# Designing a minibinder against ThiS

The target was the thiamine biosynthesis protein ThiS.

Target sequence: MLTDMTLQINGQTRSFPEPVPSTLDQVLLELGMKADRIAVERNGEIVPRTQWSETAVQSGDRLEVVHFVGGGSSASS

Starting binder sequence: QEELKEFEYSPELQEVVRELKKLMGVLFGEDDEELYELAENLLNAIVNTDSIEMKRLYFRFLRKLFEQILKRKGVKSEELYKLMRKLARIVFRQ

This is the structural model for those sequences.
């Protein structure tokens, strides 16, 4: 607990026990988010996918993560 | 149906989207290609989702992305702000 990392993700606090994720891509993997169609904002800045592995996360960071549902493109019902 | 008439400002919506994409081609440089693709995906998501809550989320992301690009380039774009307001009016009219 004292070494847990906590992030605010989509307005909800999420704790990550050791080994804590150190980069944005690791956080997204822990959340089960592997879709090519997600947008991530960290602390008010949009982080493109190619920068996720280089973007460090720290306890207290705010992430907004949105998944696009456009994968089923012509699936308007 | 009259709700279909509200989707009929789809020509107005299509025009705003088209104008936004044109302006994006001016504002986004070669080094911003991934952010450009993200902006396009967000625009498409705003247009195509039925959920007002998801539209709000996508719109907020798109607005922040544009603000980020403008700040990075050190420029202002009154046209972009006007287009974003038009988009919001059409999409969130109720």
């Amino acid at each position: 607990m004292l070494t847990d990392m906590t992030l605010q993700i989509n307005g909800q606090t999420r704790s990550f026990p050791e080994p804590v994720p150190s980069t944005l891509d690791q956080v997204l993997l822990e959340l089960g988010m592997k879709a090519d169609r997600i947008a991530v904002e960290r602390n008010g800045e949009i982080v493109p996918r190619t920068q996720w592995s280089e973007t460090a996360v720290q306890s207290g960071d705010r992430l907004e993560v949105v998944h696009f549902v456009g994968g089923g493109s012509s699936a308007s019902s | 149906q009259e709700e279909l008439k509200e989707f009929e400002y789809s020509p107005e919506l299509q025009e705003v989207v088209r104008e936004l994409k044109k302006l994006m081609g001016v504002l986004f440089g070669e080094d911003d290609e991934e952010l450009y693709e993200l902006a396009e995906n967000l625009l498409n998501a705003i247009v195509n989702t039925d959920s007002i809550e998801m539209k709000r989320l996508y719109f907020r992301f798109l607005r922040k992305l544009f603000e980020q690009i403008l700040k990075r380039k050190g420029v202002k774009s009154e046209e972009l702000y006007k287009l974003m307001r038009k988009l919001a009016r059409i999409v969130f009219r109720q």

All structures and outcomes described here were predicted computationally, and none was tested by experiment.

## Design 1

E34W had a negative predicted effect relative to the starting binder, the initial reference. In helix 2, Glu34 had hydrogen-bonded to the target's Thr50 side chain and the backbone of Arg49 and Thr50. Tryptophan kept only the packing against target Pro48, probably because it cannot accept hydrogen bonds as a carboxylate does.

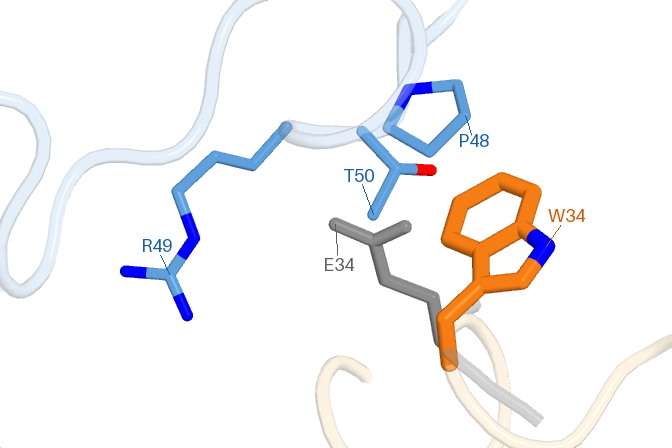
E34W, with the old side chain gray, the new one orange, and target Pro48, Arg49 and Thr50 blue. The close-ups each come from a single predicted structure, whose polar contacts are dashed; the text goes by what most predictions agree on, which may be fewer bonds.

## Design 2

L38F, also in helix 2, was expected to hurt greatly. Leucine had rested against target Ala39 and Phe68, whereas with phenylalanine the binder could not be placed reliably. The ring may have been too bulky for that space.

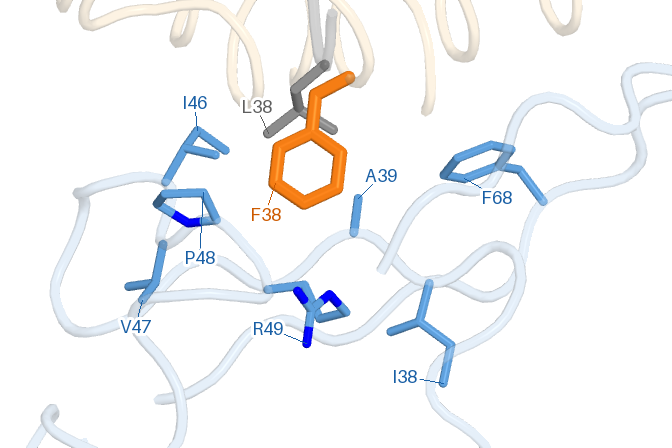
L38F near target Ala39, Ile46, Pro48 and Phe68.

## Design 3

Together, L42F and R60F were predicted to be neutral and were not kept. In helix 2, Phe42 retained contact with target Phe68 and reached Ala39, which binder Leu38 no longer touched. In helix 3, Phe60 traded a salt bridge with target Glu64 for packing against Glu41.

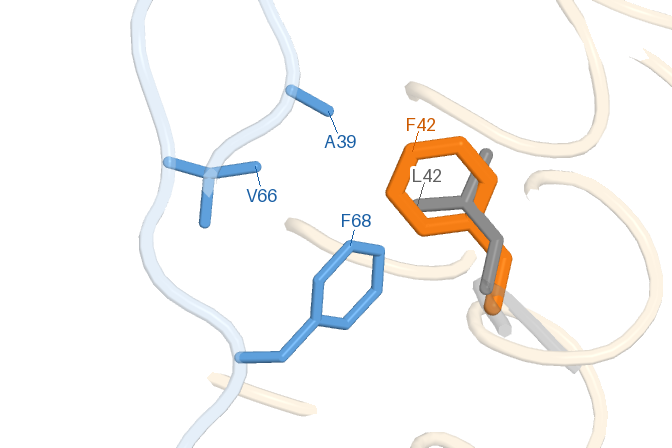
L42F near target Ala39, Val66 and Phe68.

## Design 4

The predicted effect of L42N was strongly negative. Leucine had packed against target Phe68, and asparagine left no dependable binding arrangement. A small polar amide was presumably a poor partner for the aromatic ring.

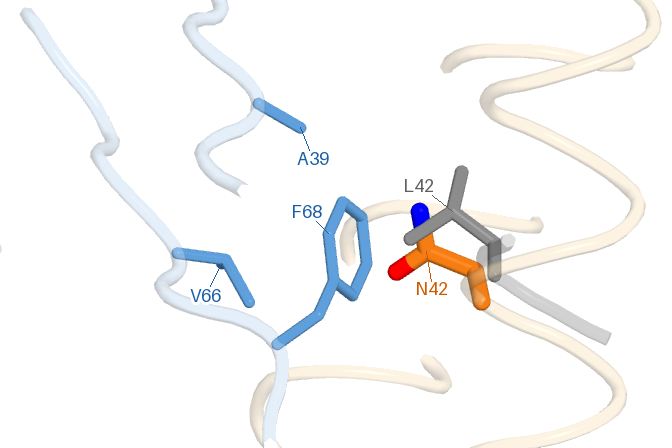
L42N near target Ala39, Val66 and Phe68.

## Design 5

L42Y was expected to hurt severely, and the binder's placement again became uncertain. Since phenylalanine had been tolerated in design 3, the likely problem was tyrosine's hydroxyl in the nonpolar surroundings of target Phe68.

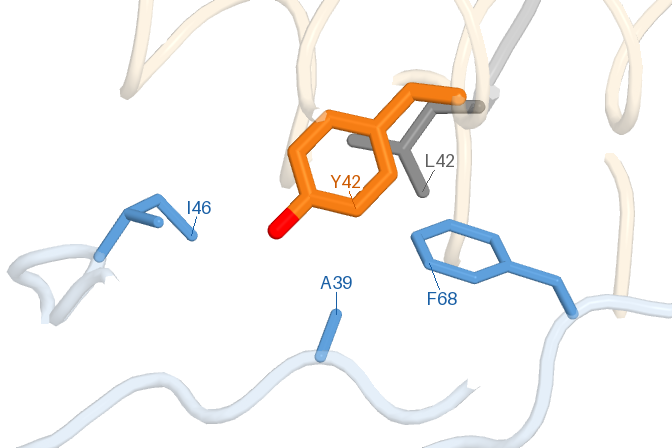
L42Y near target Ala39, Ile46 and Phe68.

## Design 6

A45S, in helix 2, had a positive predicted effect and gave a new reference. Alanine had touched target Phe68, while serine packed against Val69 and hydrogen-bonded to its backbone. Binder Tyr58 also gained packing against target His67 and Val69. The small hydroxyl probably secured this loop without crowding it.

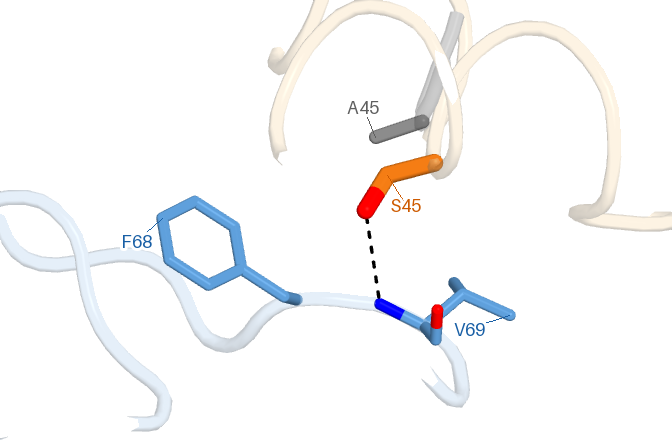
A45S beside target Phe68 and Val69.

## Design 7

In helix 3, Y58K was expected to hurt. Tyrosine had covered target Val66, His67 and Val69 and hydrogen-bonded to the His67 backbone. Lysine retained only the Val66 contact, suggesting that a flexible chain could not replace the broad ring and its hydroxyl.

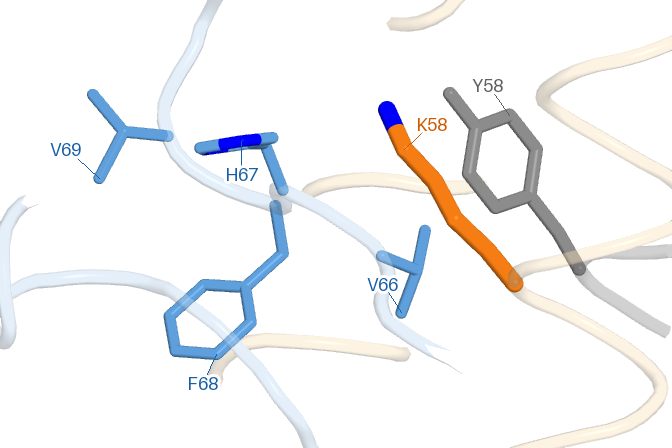
Y58K beside target Val66, His67, Phe68 and Val69.

## Design 8

F61N had a large negative predicted effect. From helix 3, Phe61 had spanned the target's sheet and an adjoining loop, touching Ala39, Val40, Glu41, Ile46, Glu64 and Val66. Asparagine reached only Ile46, apparently leaving the center of the interface unfilled.

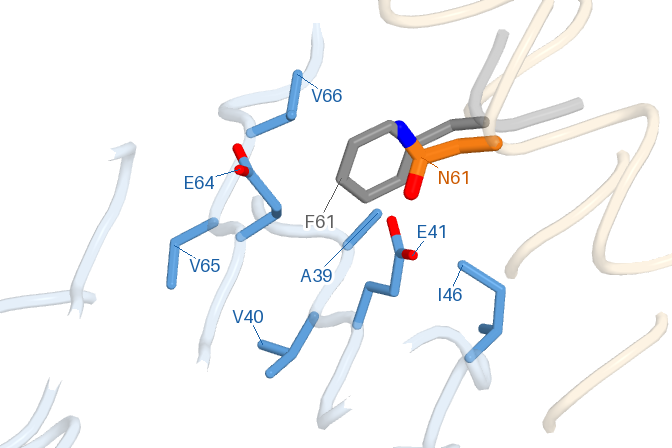
F61N among target Ala39, Glu41, Ile46, Glu64 and Val66.

## Design 9

The combination of L38P and L57F was expected to hurt. Pro38 lost target Ala39 and only grazed Phe68, while Phe57, in helix 3, met target Val66 as leucine had. Proline, which also tends to disrupt helices, was the likelier cause, although neither change was tested alone.

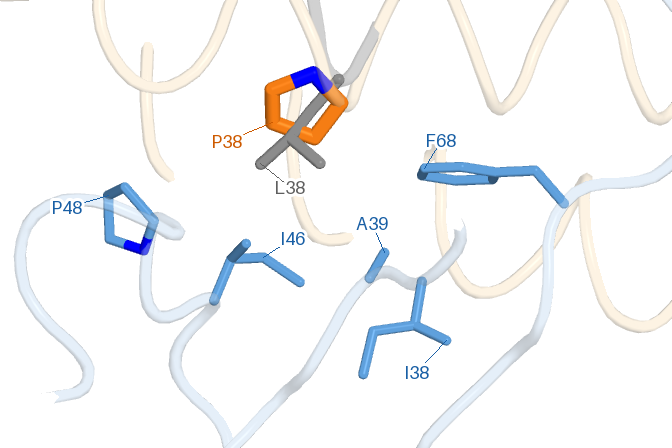
L38P near target Ala39, Ile46, Pro48 and Phe68.

## Design 10

L38I was expected to help, and it joined A45S in the reference. Isoleucine gave up target Ala39, kept Phe68 and gained Ile46 and Pro48. Binder Leu35 also reached target Ile46, and binder Phe61 reached target Val65. Because leucine and isoleucine are equal in size, the benefit probably came from shape.

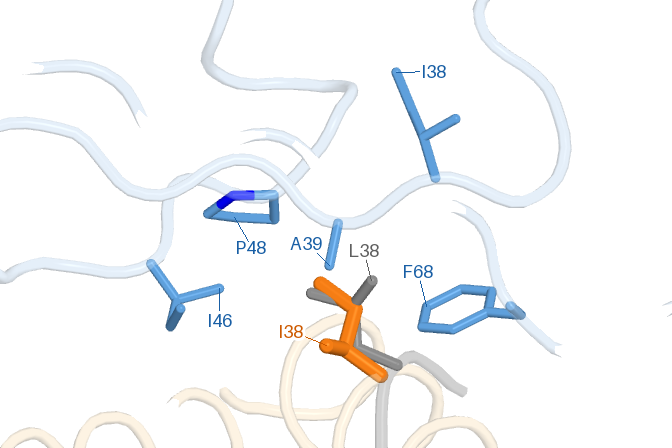
L38I near target Ala39, Ile46, Pro48 and Phe68.

## Design 11

For L65F, in helix 3, the predicted effect was negative. Both side chains touched target Ile46, but binder Leu35, Ile38 and Phe61 lost their respective contacts with target Ile46, Phe68 and Val65. The larger ring may have displaced its neighbors.

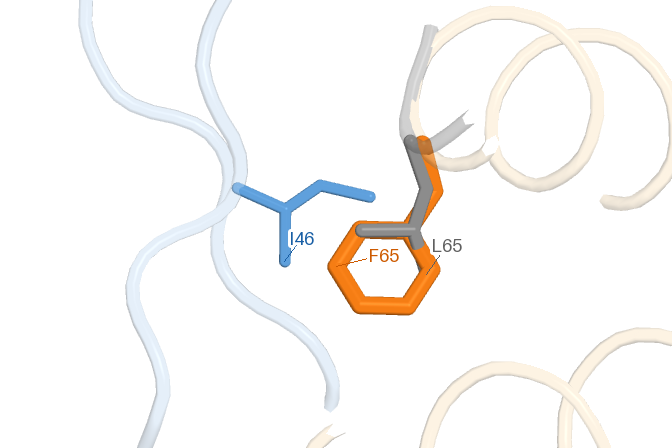
L65F beside target Ile46.

## Design 12

L35M, in helix 2, made little predicted difference, so the reference stood. Methionine preserved the packing against target Ile46 and Pro48. Binder Ile38 lost some packing and Arg60 its salt bridge, perhaps offset by a hydrogen bond from binder Glu34 to the target's Arg49 backbone.

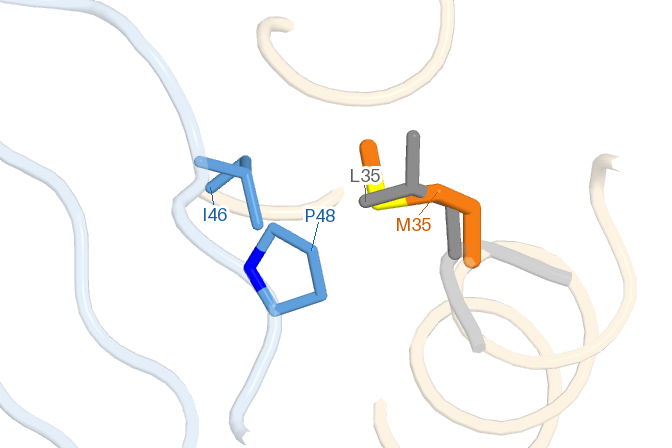
L35M beside target Ile46 and Pro48.

## Design 13

R60Y was expected neither to help nor to hurt and was set aside. Tyrosine exchanged the salt bridge with target Glu64 for packing and a hydrogen bond with target Glu41, which lost its salt bridge to binder Lys64. As in design 3, the arginine appeared replaceable.

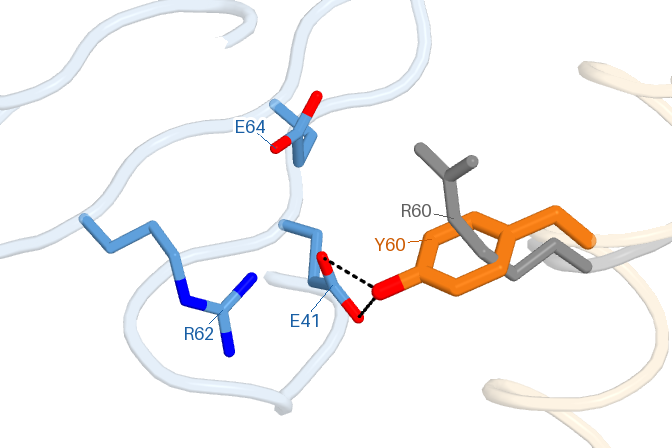
R60Y near target Glu41, Arg62 and Glu64.

## Design 14

Pairing L65Y with Q68F in helix 3 had a strongly negative predicted effect. Binder Gln68 had packed against target Glu45 and Ile46 and hydrogen-bonded to the Ile46 backbone. Phenylalanine, unable to form that bond, met target Pro48 instead, while binder Tyr65 added target Ala39. The binder shifted, and its Glu34 lost packing and a hydrogen bond with target Thr50. Either change could have been responsible.

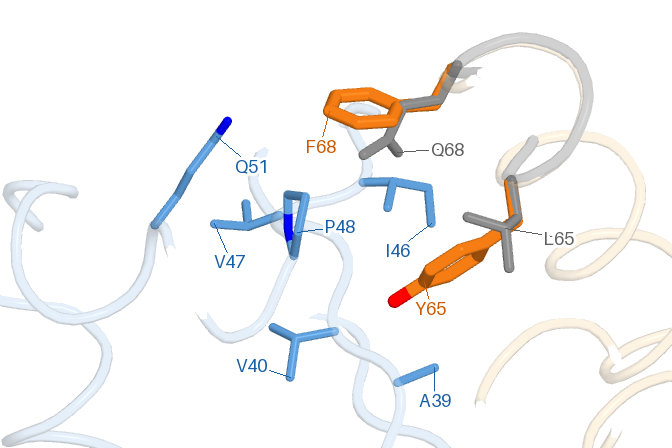
L65Y and Q68F near target Ala39, Ile46 and Pro48, with the old binder superimposed on the new pose.

## Design 15

N41D and L57R together were expected to help, and both entered the reference. In helix 2, Asp41 stayed against target Phe68 and added a salt bridge with Arg37. Binder Arg57 kept the packing against target Val66 and added a salt bridge with Glu64 and hydrogen bonds to Asn10 and the Val65 backbone. Each complemented a target charge, so neither could be given sole credit.

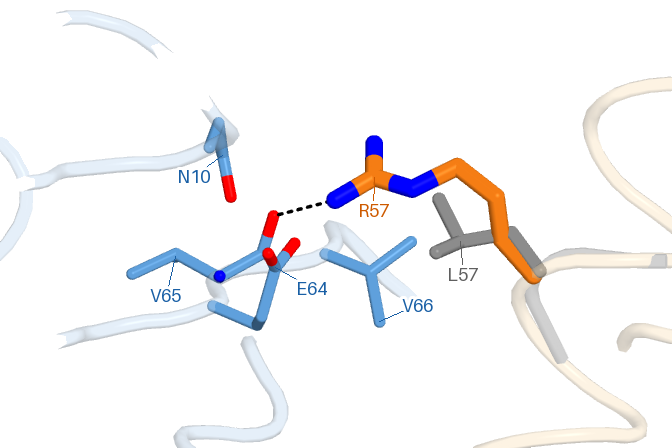
L57R among target Asn10, Glu64, Val65 and Val66.

## Design 16

The predicted effect of F61Y was sharply negative. Tyrosine hydrogen-bonded to the backbone of target Ala39, Glu41 and Glu64 but lost packing against Val40 and Val65, while binder Ile38 lost target Ile46 and Pro48. Accommodating the hydroxyl seemingly cost more than the new bonds returned.

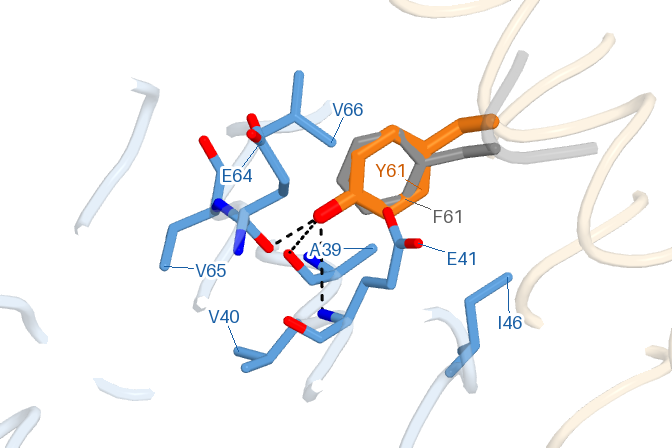
F61Y among target Ala39, Val40, Glu41, Glu64 and Val65.

## Design 17

L70E had a neutral predicted effect and was not retained. Neither side chain at this helix 3 position made lasting contact with the target, which probably explained the result.

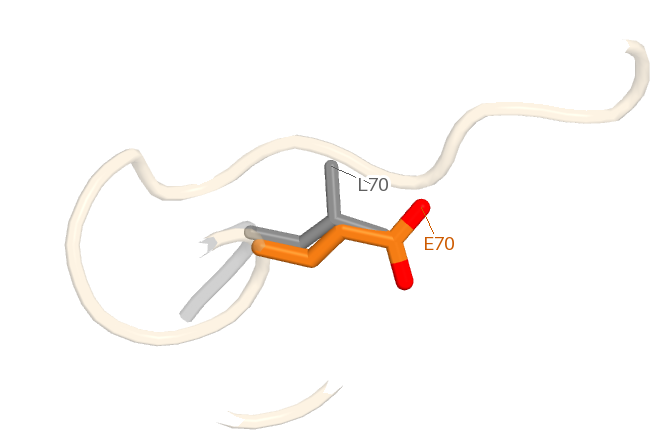
L70E, with no target residue close enough to show.

## Design 18

Repeated on the current reference, L35M was expected to make no real difference and was left out. Methionine again matched leucine's contacts with target Ile46 and Pro48, although binder Ile38 no longer touched Ile46. Either nonpolar chain appeared adequate.

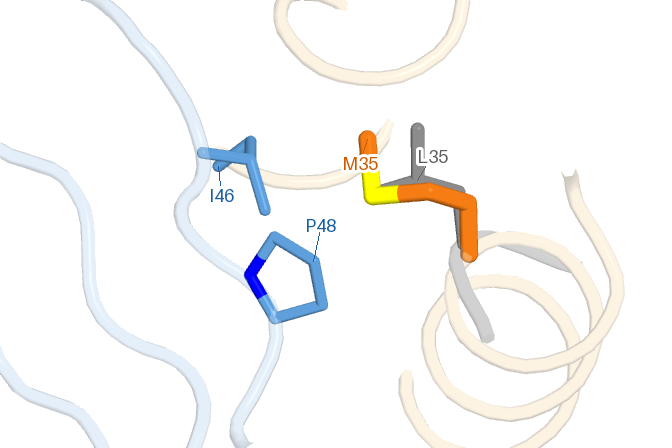
L35M next to target Ile46 and Pro48.

## Design 19

F61N combined with K64R was expected to hurt greatly. Asn61 touched target Ile46 and hydrogen-bonded to Glu41 but lost the rest of the ring's packing. In helix 3, Arg64 preserved lysine's packing and salt bridge with target Glu41. Together with design 8, this pointed to F61N as the main cause.

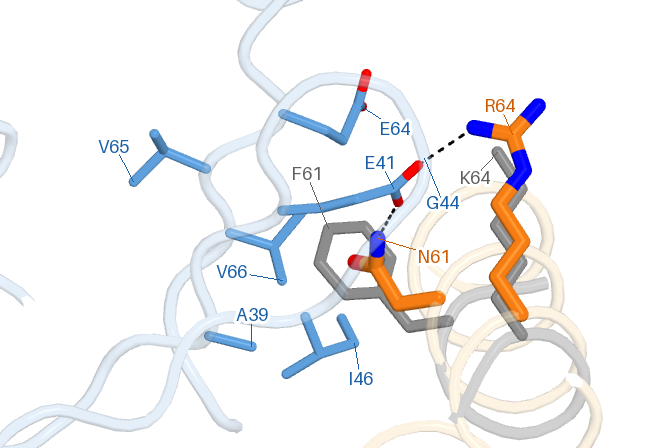
F61N and K64R near target Ala39, Glu41, Ile46 and Val66.

## The final design and its lessons

Design 15 was the best overall. It carried L38I, N41D, A45S and L57R, had a confidently modelled interface, and was predicted to be far better than the starting binder.

Final binder sequence: QEELKEFEYSPELQEVVRELKKLMGVLFGEDDEELYEIAEDLLNSIVNTDSIEMKRRYFRFLRKLFEQILKRKGVKSEELYKLMRKLARIVFRQ

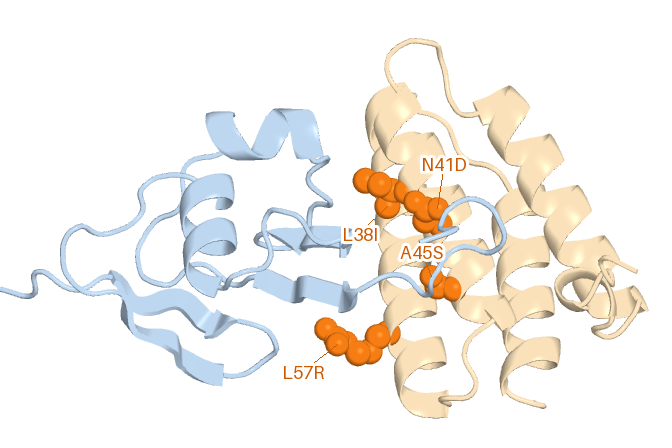
The final complex, with the target pale blue, the binder pale orange and the changed side chains as orange spheres.

The predictions favored a closely fitted nonpolar center over target Ala39, Ile46, Pro48, Val66 and Phe68. On the binder, this meant phenylalanine at 61, isoleucine at 38, leucine at 65 and hydrophobic side chains at 35 and 42.

Around that center, they favored hydrogen bonds to the target's backbone from binder Glu34, Ser45, Tyr58 and probably Gln68. They also favored complementary charges, with binder Asp41 and Arg57, tested only as a pair, facing target Arg37 and Glu64. Binder Lys64 paired with target Glu41, though its importance was not isolated, and binder positions 60 and 70 tolerated the substitutions tried.

The predictions argued against polar groups at binder positions 42 and 61, even a single added hydroxyl, against aromatic rings at 38 and 65, and probably against proline at 38. New hydrogen bonds appeared useful where they left the central packing intact.